A phenylalanine stands out as the only aromatic residue in a helical site otherwise rich in alanines and arginines. The site belongs to a zinc finger DksA/TraR C4-type domain-containing protein, and the binder is a nanobody.

Target sequence: MTVAIHQTEAVADEPLELLRGMLAEQFALHTARLAELAVSEGLPDGGEDQHTLDVLATASRQAIRDAARALQRMAEGTYGLCENCHQSIPLGRLRAMPDARYCTRCRPHIGRRRWT

Starting nanobody: QVQLVESGGGVVQTGDSLMLSCTVSGHTSGINALGWFRQTPRKQREFVAAILVLVDDTIYGNSVKGRFTVSRDNAKNMVYLRMNSLKPEDTAVYFCAVMKNLALFSIDAKDWDYWGQGTQVTVSS

Co-folded model of the target and the binder:
């Protein structure tokens, strides 16, 4: 049975509620991390140089954006659909990366990119 | 507590632009999101747009994406909604709202903590 179906679920799909909890945790974690990095700016006393702090902050900002947009898609009923080809993103991929926007096949073909 | 006062609503024609303003005052620390909802009679409040404060990025409801822009001016404690290419379907009472003290972003109105009184926007055919 496929998880990605034609109907909006506002409540009560156990995989969806688990993934919502994971996204909420990601949002909270990166919000707190960004606040910690803001306090540390300018002085790398914790053993981190400024370049490392900049990379971490950029990653945390992106994680917050991705989590917020995934939560929006859950509320709108489009969560779990690839933003390029509109096919279902495999549940295993969503469990590993709840903020995933693309199925595995579309990720290599979008833009000039694949950062790892 | 946070207090919100909207202004700028009115009656306009299809295709017009309009800008709504919201003054944000009171205890403003800990705000996670600043945004706009709208409501027509007999319906729940619909998410329109928000600013994610910590990352200074925006999220839009599907029905307004590409036509509306949310922004803020921190020096003036103002939040704005510029509405372009208005349609009769945009007719509603527009509310400014704040989400505070929660580490979870949501477009569900019940998860937003403080609300203005609303300003009416009416778009004529």
């Amino acid at each position: 049975m496929t998880v990605a179906i034609h109907q909006t679920e506002a409540v009560a799909d156990e995989p969806l509620e688990l993934l919502r909890g994971m996204l909420a945790e990601q949002f909270a974690l990166h919000t707190a991390r960004l606040a910690e990095l803001a306090v540390s700016e300018g002085l790398p006393d914790g053993g981190e140089d400024q370049h490392t702090l900049d990379v971490l902050a950029t990653a945390s900002r992106q994680a917050i954006r991705d989590a917020a947009r995934a939560l929006q898609r859950m509320a709108e009923g489009t969560y779990g659909l690839c933003e390029n080809c509109h096919q279902s993103i495999p549940l295993g991929r969503l469990r590993a990366m709840p903020d995933a926007r693309y199925c595995t096949r579309c990720r290599p073909h979008i833009g000039r990119r694949r950062w790892t | 507590q946070v207090q919100l006062v909207e202004s700028g609503g009115g009656v306009v024609q299809t295709g017009d632009s309009l800008m709504l303003s919201c003054t944000v005052s009171g205890h403003t620390s800990g705000i996670n999101a600043l945004g706009w909802f709208r409501q027509t009679p007999r319906k729940q409040r619909e998410f329109v747009a928000a600013i994610l404060v910590l990352v200074d990025d925006t999220i839009y409801g599907n029905s307004v994406k590409g036509r509306f822009t949310v922004s803020r001016d921190n020096a003036k404690n103002m939040v704005y909604l510029r509405m372009n290419s208005l349609k009769p379907e945009d007719t509603a009472v527009y509310f400014c709202a704040v989400m505070k003290n929660l580490a979870l972003f949501s477009i569900d109105a019940k998860d937003w903590d403080y609300w203005g009184q609303g300003t009416q926007v009416t778009v004529s055919s």

All structures and binding effects here are computed, not measured. Numbering is sequential along each chain, with no antibody scheme.

At the start, the nanobody's CDR2 lies against target residues from R61 to Q72 and reaches T31 and L34. Its CDR3 meets target A24, F27, A68, Q72 and A75. Every edit is made to the nanobody.

Problem 1. I59, in CDR2, rests against target A68 and Q72. Would I59→L be a step backward?

Solution. No, it is a predicted step forward and is kept. L59 leans on target R69, and binder K65 comes near that like-charged arginine. Leucine's shape may fit better, though the contacts do not clearly explain the gain.

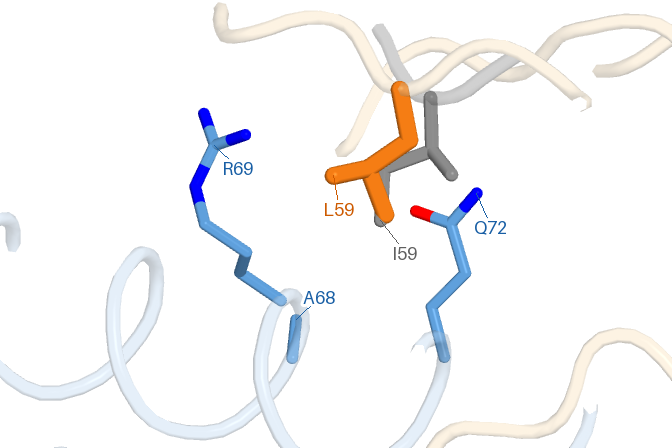
I59→L beside target A68, R69 and Q72, with the old side chain gray, the new one orange and target residues blue. Only one of the repeated predictions is pictured each time, with dashes for its possible hydrogen bonds; only those that persist from model to model count as bonds in the text.

Problem 2. D57, in CDR2, lies against target R65 and forms a salt bridge with it. Identify the impact of D57→R on binding strength.

Solution. Predicted strength falls sharply. The variant has no reliable pose, probably because an attraction becomes a repulsion between arginines.

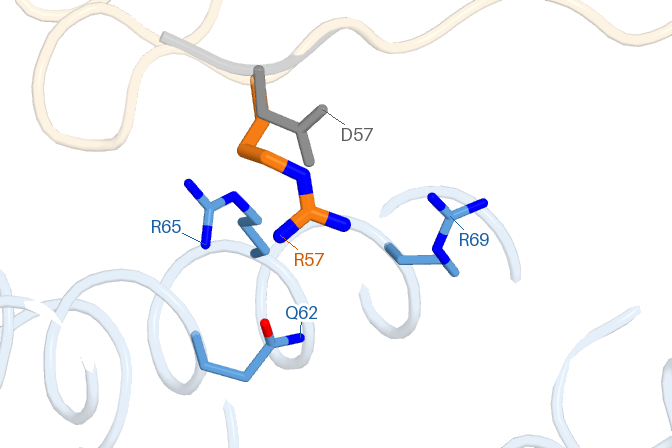
D57→R overlaid on the earlier pose, near target Q62, R65 and R69.

Problem 3. F105, in CDR3, contacts target F27 and A68. Does F105→Y make a better binder?

Solution. Yes, as modelled, and the edit carries forward. Y105 keeps both contacts and hydrogen-bonds to target Q72, so its added hydroxyl likely helps. Binder L59 also meets Q72, and binder L102 gains a backbone hydrogen bond to target T31.

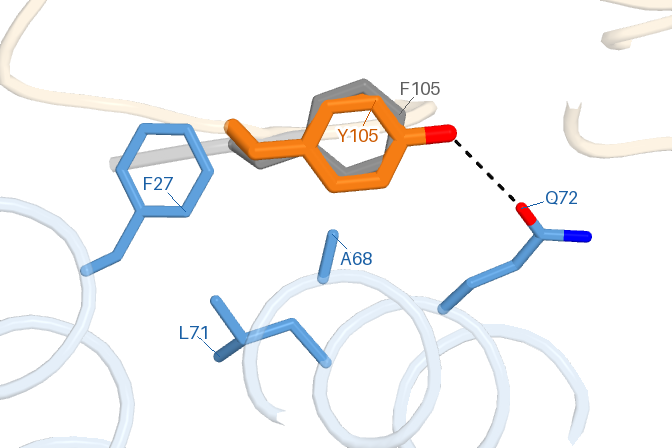
F105→Y with target F27, A68, L71 and Q72.

Problem 4. V55, in CDR2, nestles among target R61, I64 and R65, with a backbone hydrogen bond to R65. L102, in CDR3, has its bond to target T31. Would V55→E/L102→Q bind better or worse than the running best?

Solution. Far worse, by prediction, with no trustworthy pose. Burying a charge against target I64 may be costly despite the nearby arginines, but neither edit is isolated.

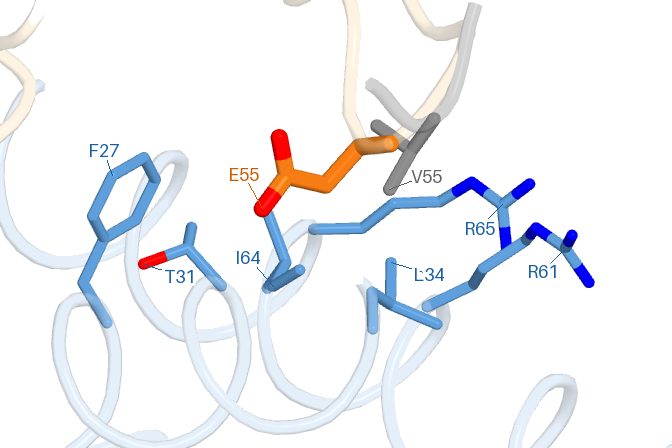
V55→E overlaid on the earlier pose, near target R61, I64 and R65.

Problem 5. A103, in CDR3, grazes target A24, F27, A28 and T31. Would A103→K be a step backward?

Solution. No, predicted binding stands roughly still, and the edit is not kept. K103 rests on target A28, a contact that seems to add little.

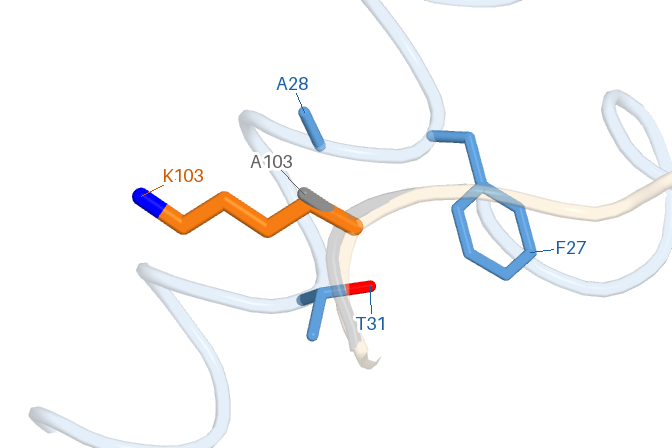
A103→K with target F27, A28 and T31.

Problem 6. L102 makes a backbone hydrogen bond to target T31. Identify the impact of L102→K.

Solution. Computed binding strength decreases. K102 only brushes target F27 and T31, and the bond is gone. Lysine has the same backbone atoms, so the loop presumably shifts.

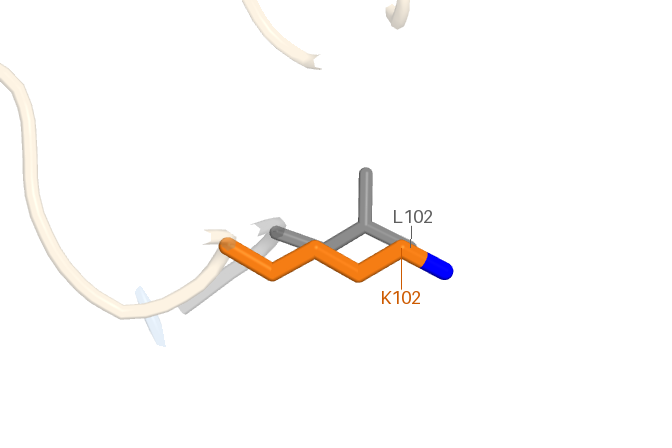
L102→K, with no target residue near enough to draw.

Problem 7. L52, in CDR2, skims target I64 and A68, while D57 pairs with target R65. Does L52→W/D57→N make a better binder?

Solution. No, a much worse one is predicted, without a dependable pose. Asparagine cannot form the salt bridge, and tryptophan may crowd the helix; either could be responsible.

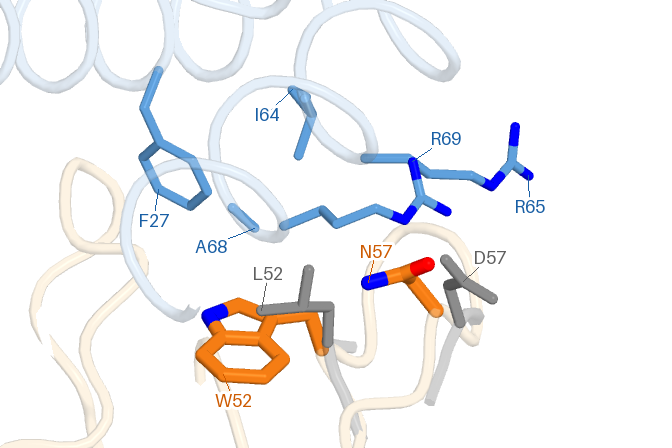
L52→W/D57→N overlaid on the earlier pose, near target F27, I64, R65 and A68.

Problem 8. In CDR2, L54 contacts target T31 and L59 contacts target Q72. Would L54→T/L59→S bind better or worse than the running best?

Solution. Much worse, as computed. T54 hardly reaches target T31, L34 and I64. S59 hydrogen-bonds to target Q72, but binder Y105 and L102 lose their hydrogen bonds. Shrinking both leucines to polar residues probably sacrifices too much packing.

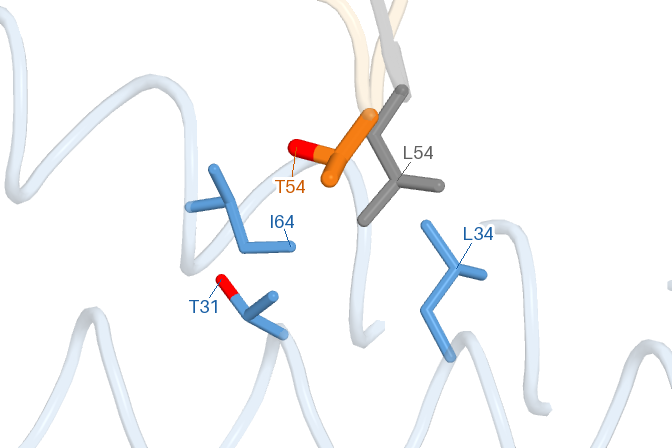
L54→T with target T31, L34 and I64.

Problem 9. Y105 sits against target F27 and A68 and hydrogen-bonds to Q72. Would Y105→I be a step backward?

Solution. Yes, predicted binding worsens greatly. I105 retains only F27, and binder L102 loses its bond to target T31. Isoleucine has no hydroxyl and likely lacks the ring's reach.

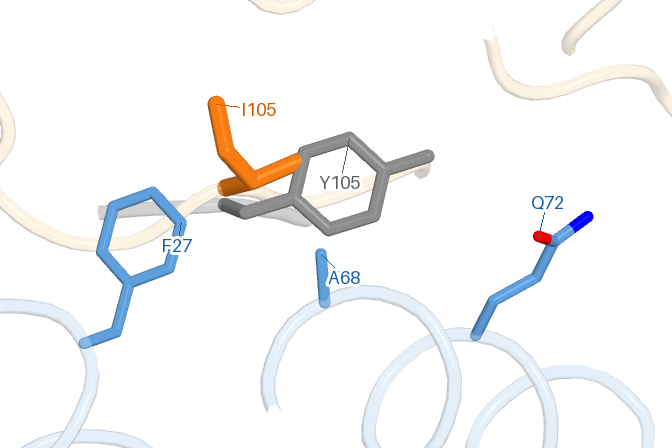
Y105→I with target F27, A68 and Q72.

Problem 10. L102 bonds to target T31, and Y105 engages target F27, A68 and Q72. Identify the impact of L102→Q/Y105→F.

Solution. Expected binding strength drops steeply. Q102 finds no lasting contact, and F105 keeps its packing without the Q72 bond. Binder L104 gains contact with target A24 and F27, apparently too little to offset the lost bonds.

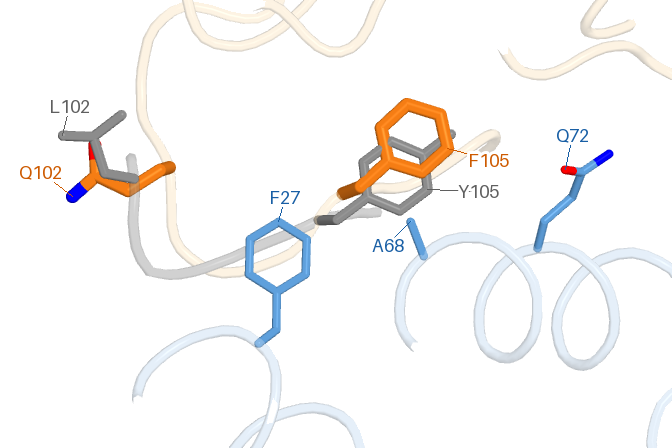
L102→Q/Y105→F with target F27, A68 and Q72.

Problem 11. N32, in CDR1, grazes target F27, and L59 rests on target Q72. Does N32→V/L59→M make a better binder?

Solution. No, a worse one, by prediction. V32 settles against F27 and M59 against target R69 and Q72, while binder L102 loses its hydrogen bond. The added packing may disturb the fit, but the cause is unclear.

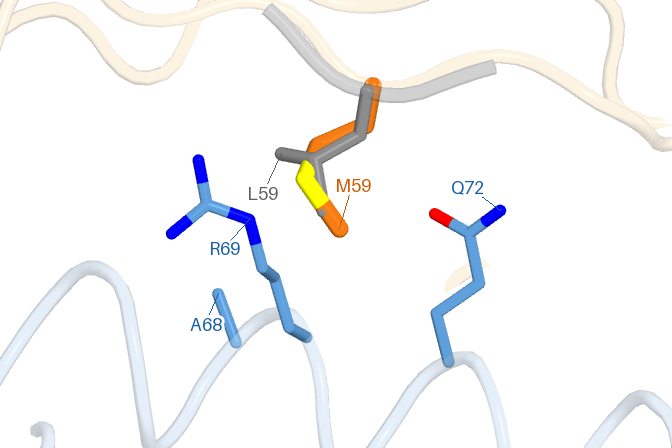
L59→M with target A68, R69 and Q72.

Problem 12. With Y105 now in the binder, D57 still forms its salt bridge with target R65. Would D57→R bind better or worse than the running best?

Solution. Far worse in the prediction, again with no reliable pose. Charge repulsion remains the likely reason.

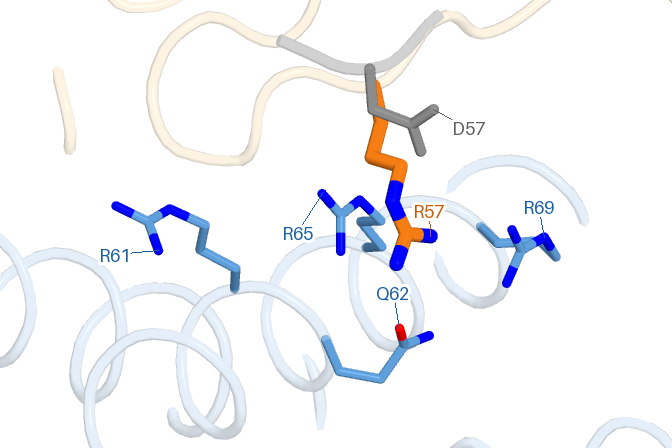
D57→R overlaid on the earlier pose, near target R61, Q62, R65 and R69.

Problem 13. L59 lies against target Q72. Would L59→V be a step backward?

Solution. Yes, a large one in predicted binding. V59 scarcely reaches Q72. Valine is shorter and, like the original isoleucine, branches next to the backbone, which suggests that leucine's length and shape both matter.

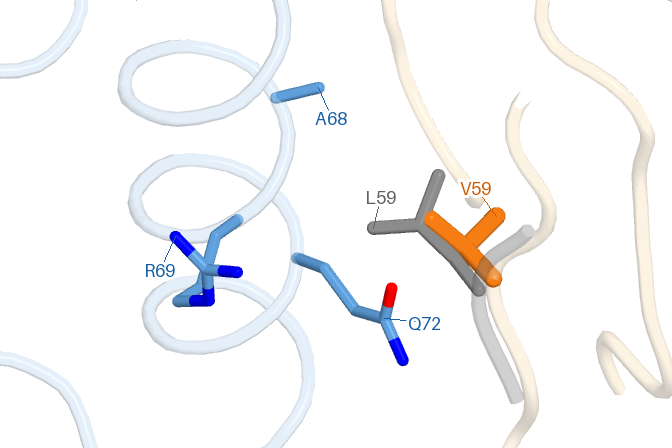
L59→V with target A68, R69 and Q72.

Problem 14. L54 rests on target T31. Identify the impact of L54→V.

Solution. Modelled binding strength decreases. V54 contacts target I64 instead, and binder L52 meets target F27. Binder V55 and L102 lose their backbone hydrogen bonds, and L59 leaves target Q72, so the shorter side chain may reseat the loops.

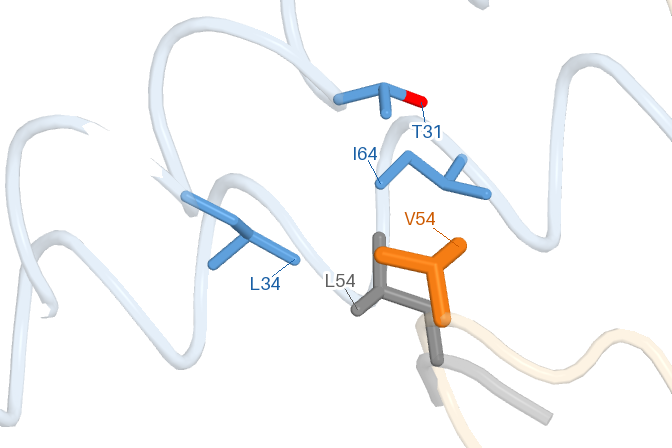
L54→V with target T31, L34 and I64.

Problem 15. In CDR3, A103 skims target A24, F27, A28 and T31, and L104 brushes target F27. Does A103→K/L104→T make a better binder?

Solution. Yes, by prediction, and both edits are kept. K103 lightly touches target A24, F27 and A28, and T104 grazes target A24, F27 and L71. Binder L102 loses its bond to target T31, so the contacts do not explain the gain. Since A103→K alone changes little, T104 probably contributes, by itself or together with K103.

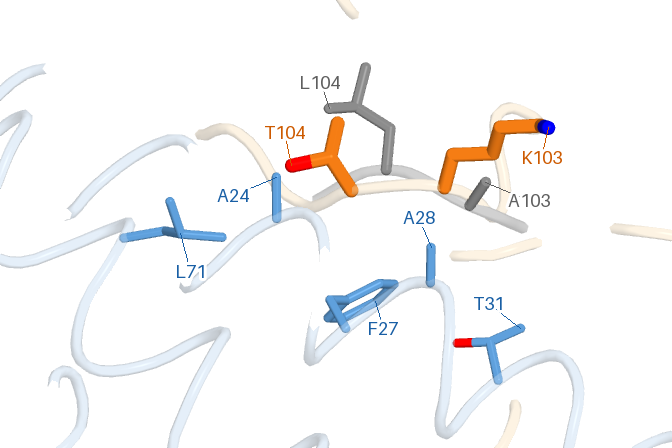
A103→K/L104→T with target A24, F27, A28, T31 and L71.

Problem 16. L102 now just grazes target F27, A28 and T31, while Y105 still engages target F27, A68 and Q72. Would L102→K/Y105→F bind better or worse than the running best?

Solution. Worse, as computed. K102 has no stable contact, and F105 keeps its packing but loses the Q72 bond. Binder K103 gains a backbone-to-backbone hydrogen bond with target A28, while binder N32 loses its packing against F27. Both edits plausibly contribute, given the earlier single changes.

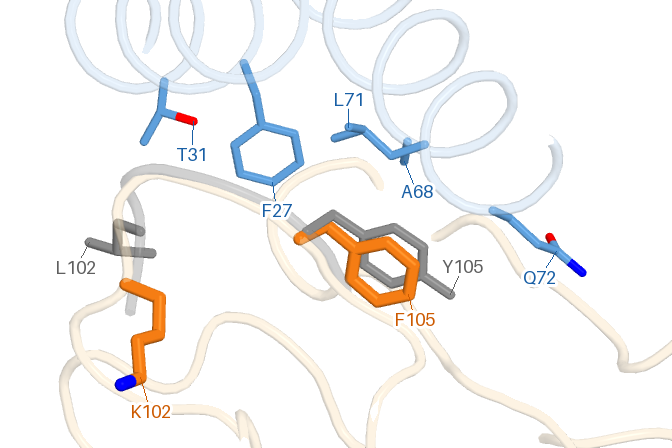
L102→K/Y105→F with target F27, T31, A68, L71 and Q72.

Problem 17. V55 fits against target R61, I64 and R65, with a backbone hydrogen bond to R65. Would V55→M be a step backward?

Solution. Yes, predicted binding worsens greatly. M55 keeps R61 and I64 but loses both the packing and the bond with R65. The longer side chain probably displaces the loop.

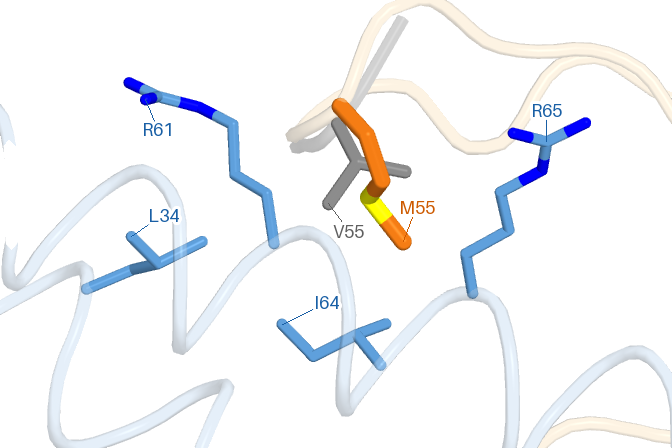
V55→M with target L34, R61, I64 and R65.

The best design overall is the variant from Problem 15, carrying I59→L/A103→K/L104→T/F105→Y. It is predicted to bind far better than the start, with a confidently modelled interface.

Final nanobody: QVQLVESGGGVVQTGDSLMLSCTVSGHTSGINALGWFRQTPRKQREFVAAILVLVDDTLYGNSVKGRFTVSRDNAKNMVYLRMNSLKPEDTAVYFCAVMKNLKTYSIDAKDWDYWGQGTQVTVSS

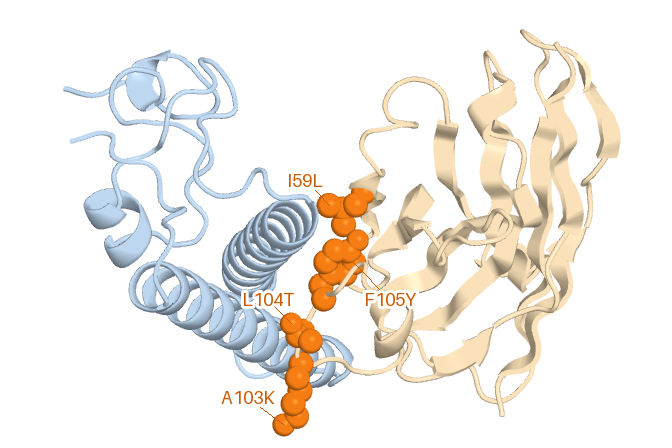
The final complex, with the target pale blue, the binder pale orange and side chains that differ from the start as orange spheres.

Against this target, the predictions favor an interface carried by CDR2 and by binder position 105. There they prefer tyrosine, whose ring covers target F27 and A68 while its hydroxyl reaches Q72. In CDR2 they favor acidic D57 opposite target R65, compact V55 beside target R61 and I64, and leucines at 54 and 59 to reach target T31 and Q72. At the lightly touching edge of CDR3, they favor keeping L102 and pairing K103 with T104.

They disfavor arginine at binder position 57, lysine at 102, a longer side chain at 55, shorter ones at 54 or 59, and loss of the ring or hydroxyl at 105.